# Designing a minibinder against a Stenotrophomonas I42 protein

The target is a protease inhibitor I42 family protein from Stenotrophomonas.

Target sequence: MIRPSTTLALLLGLAACQGQPPQTPPTIVHARADSANTLEVGQILEVALEGNAGTGYQWQVVESGQPQLAAIAPSADTATAAPARPGGPVLQRLRFRAEQPGQALLRLEYRRPWERGEPAARTADYRVDVR

Starting binder: SEVTKEDIKEAVEILEELFNKNGEDYKILYELVEINGVPYFFFYPLREGEKIKPEGIYETPLESFHLFLENLKEARKKQ

All structures and binding outcomes here are computational predictions, and none has been measured.

## Around target Trp114 and Thr80

Is predicted binding stronger or weaker with p.Phe19Leu + p.Tyr40Phe + p.Leu67Lys? Much weaker. In the starting design, binder Phe19 rests against target Pro113 and Trp114, Tyr40 hydrogen-bonds to the target's Thr80 backbone, and Leu67 covers target Gly54. The variant has no reliable docked position. Losing a ring, losing a hydroxyl or adding a charge could each be responsible.

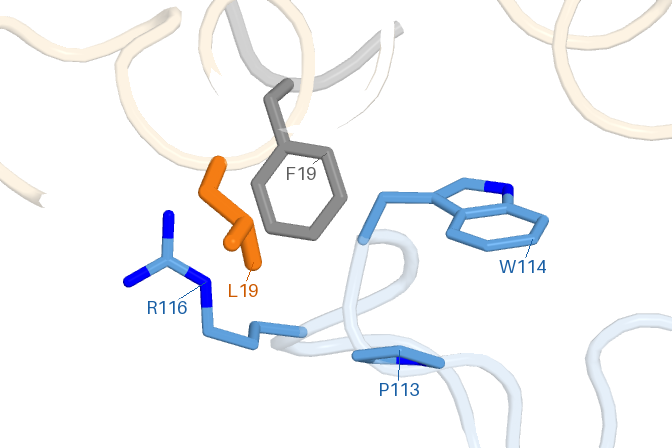
The p.Phe19Leu change beside target Pro113, Trp114 and Arg116, with the old side chain gray, the new one orange and target residues blue. In every panel, a dashed line is a polar contact in that particular model; the description keeps to bonds found in a majority of the models.

Is p.Gly56Ile + p.Tyr58Thr + p.Glu59Gln a predicted gain or loss for binding? Seemingly a loss. Binder Thr58 keeps the hydrogen bond to target Gly56 but trades tyrosine's packing against target Gly56 and Gln58 for Pro113. Binder positions 56 and 59 remain marginal contacts. The binder shifts, parting its Tyr40 from target Thr80 and its Phe19 from target Trp114, which may explain the decline.

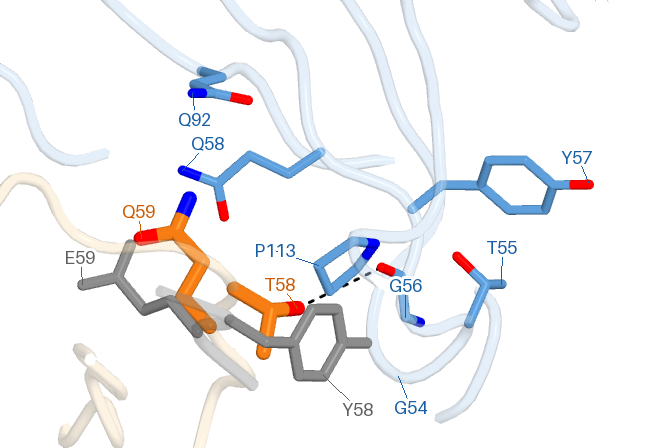
The p.Tyr58Thr + p.Glu59Gln changes near target Gly56, Gln58, Gln92 and Pro113.

Which tag fits the prediction for p.Leu15Lys + p.Leu18Ile + p.Tyr40Phe: better, worse or tie? Far worse, with no convincing complex. Both binder leucines originally lie against target Trp114, where a charge or a differently branched side chain may fit poorly. Binder Tyr40 also loses its hydroxyl again, so the causes cannot be separated.

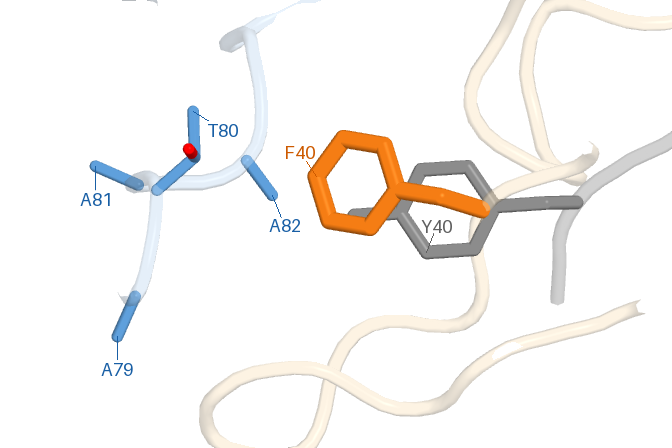
The p.Tyr40Phe change near target Ala79, Thr80 and Ala82.

Is p.Glu59His + p.Phe68Trp + p.Asn71Phe modelled as affinity-enhancing, affinity-reducing or affinity-neutral? Affinity-reducing. Binder His59 gains hydrogen bonds to target Thr80, but Trp68 loses phenylalanine's hold on target Gly54, Gly56 and Trp114. Binder Phe71 cannot make asparagine's hydrogen bond to target Gly54. The binder moves, perhaps because the larger side chains crowd this patch.

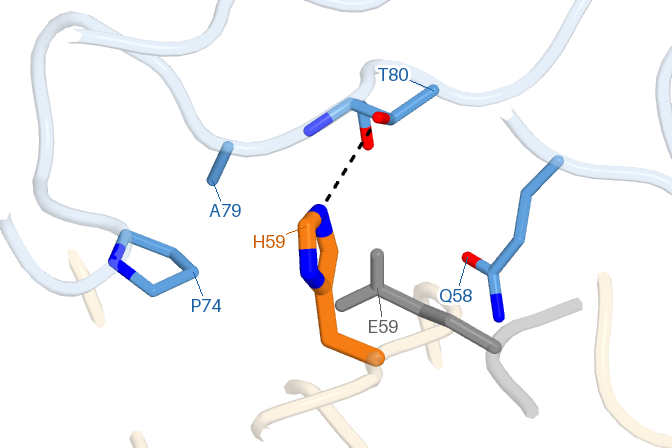
The p.Glu59His change near target Gln58 and Thr80.

Would p.Leu15Phe + p.Ala75Gly tighten or loosen the predicted grip? Neither, likely. Binder Phe15 reaches target Pro113 as well as Trp114, while binder Gly75 only grazes that tryptophan and Phe19 comes away from it. The gains and losses may cancel.

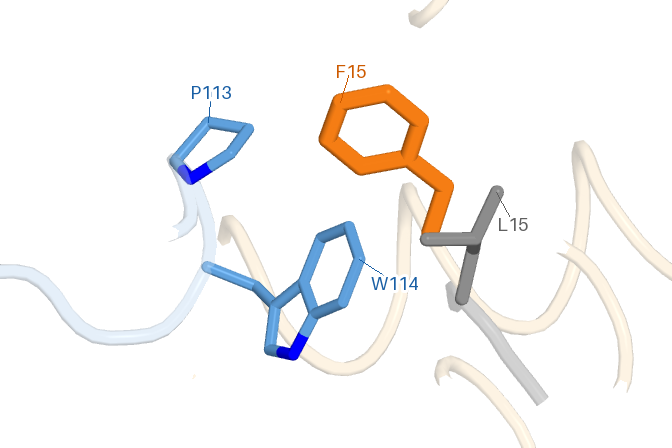
The p.Leu15Phe change beside target Pro113 and Trp114.

Stronger or weaker: which describes the modelled binding of p.Leu18Ile + p.Glu24Trp? Much weaker, and the binder cannot be placed with confidence. Tryptophan cannot replace the salt bridge from binder Glu24 to target Arg116, and isoleucine may disturb the helix beside target Trp114. The starting design remains the current lead.

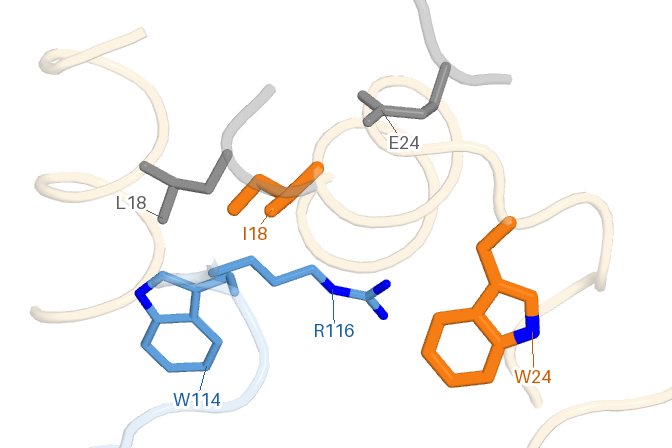
The p.Leu18Ile + p.Glu24Trp changes beside target Trp114 and Arg116.

## Along the binder's second helix

Does p.Pro39Glu + p.Ser64Gln + p.Ala75Ser bring a gain or a loss in computed binding? Seemingly a gain, and this variant becomes the current lead. Binder Ser64 meets only target Ala53, whereas the longer glutamine also reaches Pro83 and Pro86 and hydrogen-bonds to the Gly87 backbone. Binder Ser75 keeps alanine's packing and adds hydrogen bonds to target Arg112 and Trp114. Both plausibly help, although the binder also shifts, and its position 39, which makes no lasting contact, could act indirectly.

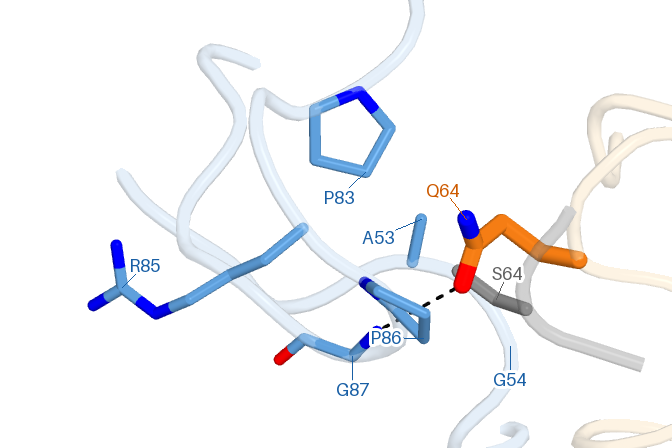
The p.Ser64Gln change among target Ala53, Pro83, Pro86 and Gly87.

Better, worse or tie: how is p.Glu24Asp + p.Leu67Phe predicted to compare with the current lead? A tie, so it is not kept. Binder Asp24, though shorter, preserves the salt bridge to target Arg116. Binder Phe67 spreads beyond target Gly54 onto Thr55, Pro86 and Gly87, yet the variant gains nothing overall.

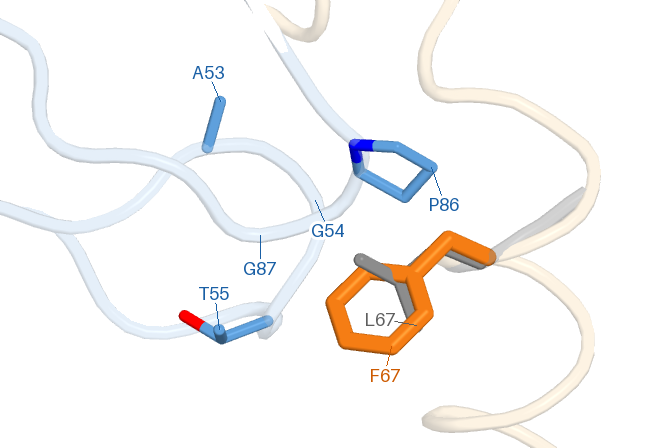
The p.Leu67Phe change near target Gly54, Thr55, Pro86 and Gly87, with the old binder overlaid on the new pose.

Does p.Glu63Ser + p.Leu67Glu enhance predicted affinity, reduce it or leave it alone? It is affinity-neutral, and the current lead stands. Binder position 63 skims target Ala82 with either residue. Binder Glu67 stays against target Gly54, adding contact with Pro86 and a hydrogen bond to the Gly87 backbone. The cost of drawing a carboxylate out of water may offset these additions.

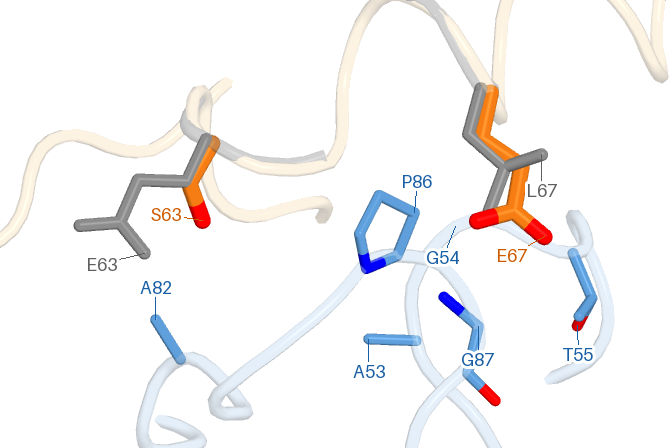
The p.Glu63Ser + p.Leu67Glu changes near target Gly54, Ala82, Pro86 and Gly87.

## Near target Pro74 and Arg116

Is p.Asn36Gln + p.Ile57Lys expected to tighten or loosen the grip? Loosen it. Lengthening binder Asn36 to glutamine comes with the loss of its hydrogen bond to the target's Ala76 backbone. Binder Lys57 still meets target Pro74 and adds a backbone hydrogen bond to Gln58, but puts a charge beside a nonpolar ring. Either change could account for the loss.

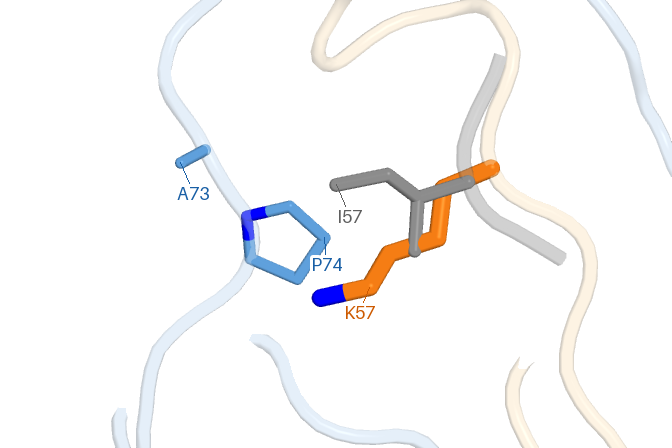
The p.Ile57Lys change beside target Ala73 and Pro74.

Which word suits the predicted binding of p.Glu24His + p.Glu59Asp, stronger or weaker? Weaker, by a wide margin. Binder His24 gives up the salt bridge to target Arg116. In the current lead, binder Glu59 hydrogen-bonds to target Gln58 and Thr80, which the shorter aspartate hardly reaches. Two polar anchors disappear together, so their shares are unknown.

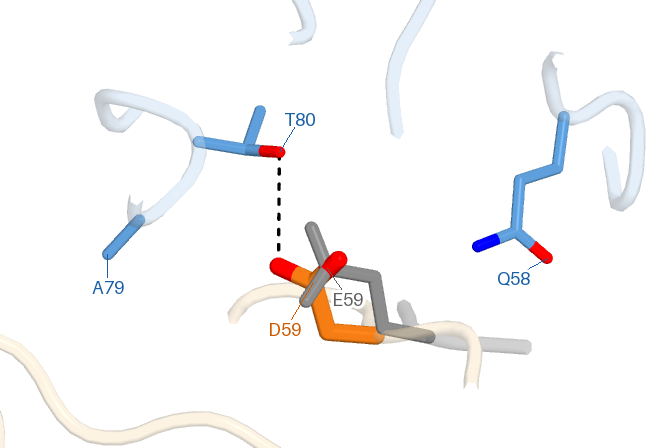
The p.Glu59Asp change near target Gln58, Ala79 and Thr80.

Would you expect p.Phe19Tyr to be a gain or a loss for binding? Seemingly neither; the prediction is a wash, and Phe19 stays. The binder's ring remains against target Pro113 and Trp114. An added hydrogen bond to the Pro113 backbone and packing against target Arg116 bring no clear benefit, suggesting that the ring already does the useful work.

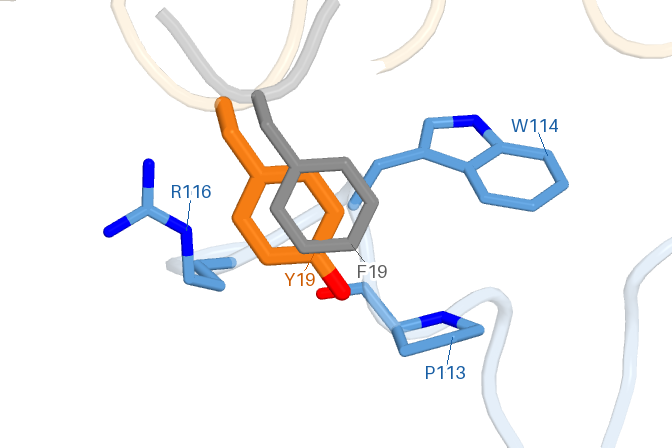
The p.Phe19Tyr change beside target Pro113, Trp114 and Arg116.

## Beside target Ala82 and Gly54

How should p.Glu63Ser alone be tagged: better, worse or tie? Better, by prediction, and it joins the current lead. Its own faint contact with target Ala82 does not explain this. Nearby, binder Pro61 settles against that alanine and binder Gln64 gains a hydrogen bond to the target's Arg85 backbone, so the benefit may be indirect. The earlier tie now suggests that p.Leu67Glu cancels this gain.

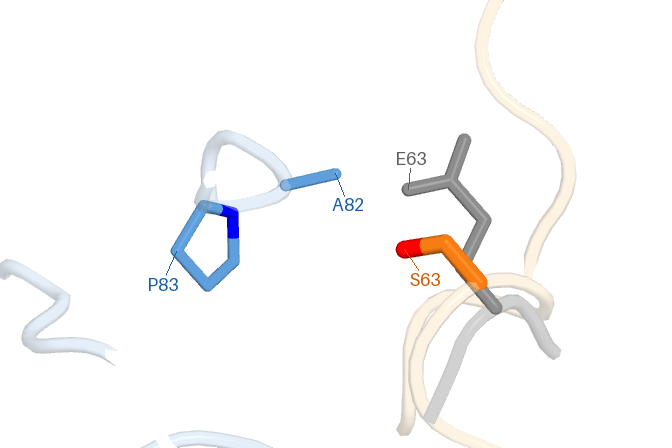
The p.Glu63Ser change beside target Ala82 and Pro83.

Is p.Phe68Asn computed to be affinity-enhancing, affinity-reducing or affinity-neutral? Affinity-reducing. Binder Asn68 retains packing and a backbone hydrogen bond at target Gly54 but loses Gly56 and Trp114. Together with the tryptophan variant, this suggests that phenylalanine has the size and shape to span the target's glycines and its indole ring.

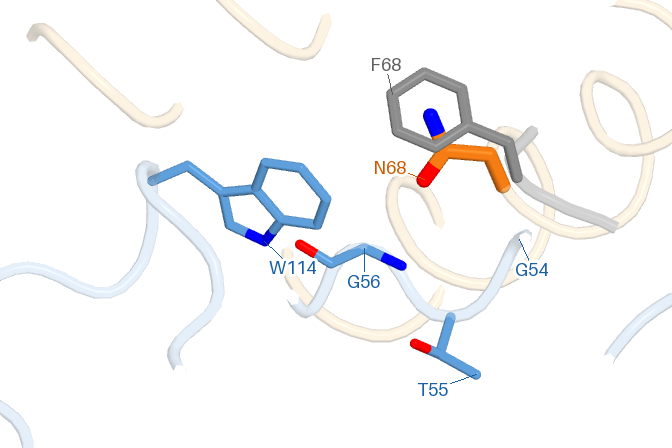
The p.Phe68Asn change among target Gly54, Gly56 and Trp114.

## From target Leu12 to the Arg112–Trp114 loop

Would p.Leu15Ile + p.Ile57Met tighten or loosen the modelled grip? Probably neither, and neither change is kept. Binder Met57 extends from target Pro74 to the helical Leu8, Leu11 and Leu12, while binder Ile15 loses steady contact with target Trp114. Nonpolar packing gained at one site may balance that lost at the other.

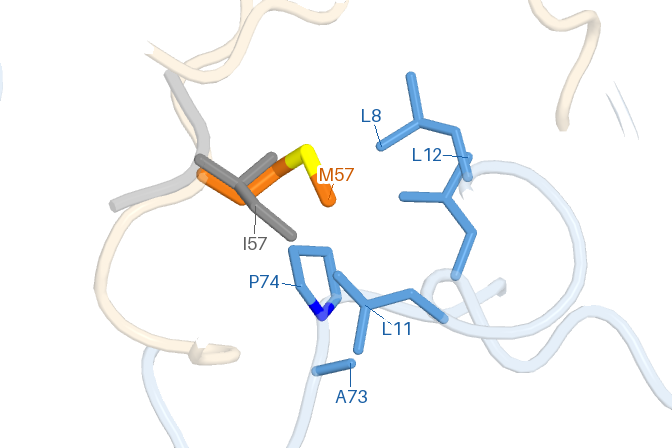
The p.Ile57Met change near target Leu8, Leu11, Leu12 and Pro74.

Does p.Asn71Tyr make predicted binding stronger or weaker? Neither; it is about equal, and Asn71 stays. Binder Tyr71 loses the hydrogen bonds to target Gly54 and Arg112 but still lies against Thr55 and Arg112. Either those bonds contribute little or the broad ring compensates.

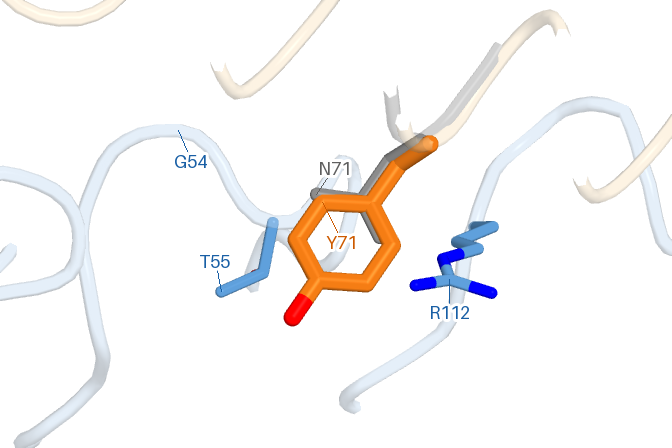
The p.Asn71Tyr change beside target Gly54, Thr55 and Arg112.

Is p.Phe42Tyr + p.Phe43Trp a gain or a loss for predicted binding? Seemingly a gain, and both changes are kept. On the binder's second strand, Tyr42 meets target Leu12 and Pro74, where phenylalanine has no stable contact. The larger Trp43 covers target Trp114 as well as Pro113. Elsewhere, binder Tyr26 hydrogen-bonds to target Arg116, and binder Tyr30 engages target Ile2 and Ser5. Broader packing plausibly helps, though neither change can be credited alone.

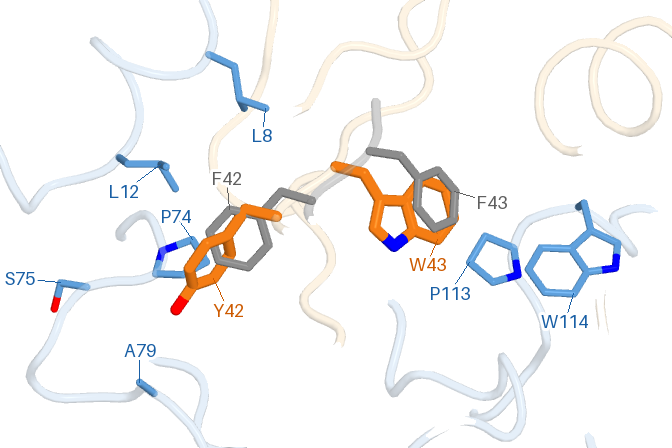
The p.Phe42Tyr + p.Phe43Trp changes near target Leu12, Pro74, Pro113 and Trp114.

## The whole interface

The best design carries p.Pro39Glu + p.Phe42Tyr + p.Phe43Trp + p.Glu63Ser + p.Ser64Gln + p.Ala75Ser. It is predicted to bind far better than the start, with a confidently modelled interface.

Final binder: SEVTKEDIKEAVEILEELFNKNGEDYKILYELVEINGVEYFYWYPLREGEKIKPEGIYETPLSQFHLFLENLKESRKKQ

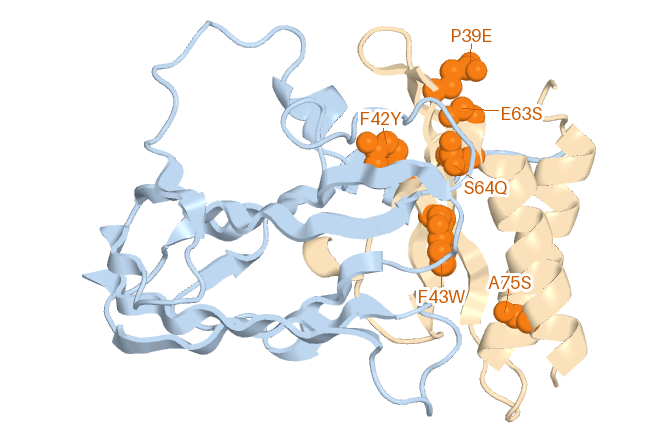
The final complex, with the target pale blue, the binder pale orange and side chains that differ from the start as orange spheres.

The predictions favor a largely nonpolar cradle for target Trp114, built from binder Leu15, Leu18, Phe19, Trp43, Phe68 and Leu72, with Ser75 adding a hydrogen bond. Binder Tyr42 and Ile57 cover another nonpolar patch at target Leu12 and Pro74.

The favored polar anchors are an acid at binder position 24 for target Arg116, binder Tyr40 and Glu59 for target Thr80, and binder Gln64 for the target backbone at Arg85 and Gly87. Serine is preferred to glutamate at binder position 63, while positions 19 and 71 tolerate tyrosine.

The clearest thing to avoid is trading binder Phe68 for a small polar residue. Combined changes also caution, less decisively, against removing the acid at 24 or the hydroxyl at 40, replacing Leu18, Tyr58 or Glu59, and putting lysine at 15, 57 or 67. Extra contacts alone do not ensure better predicted binding.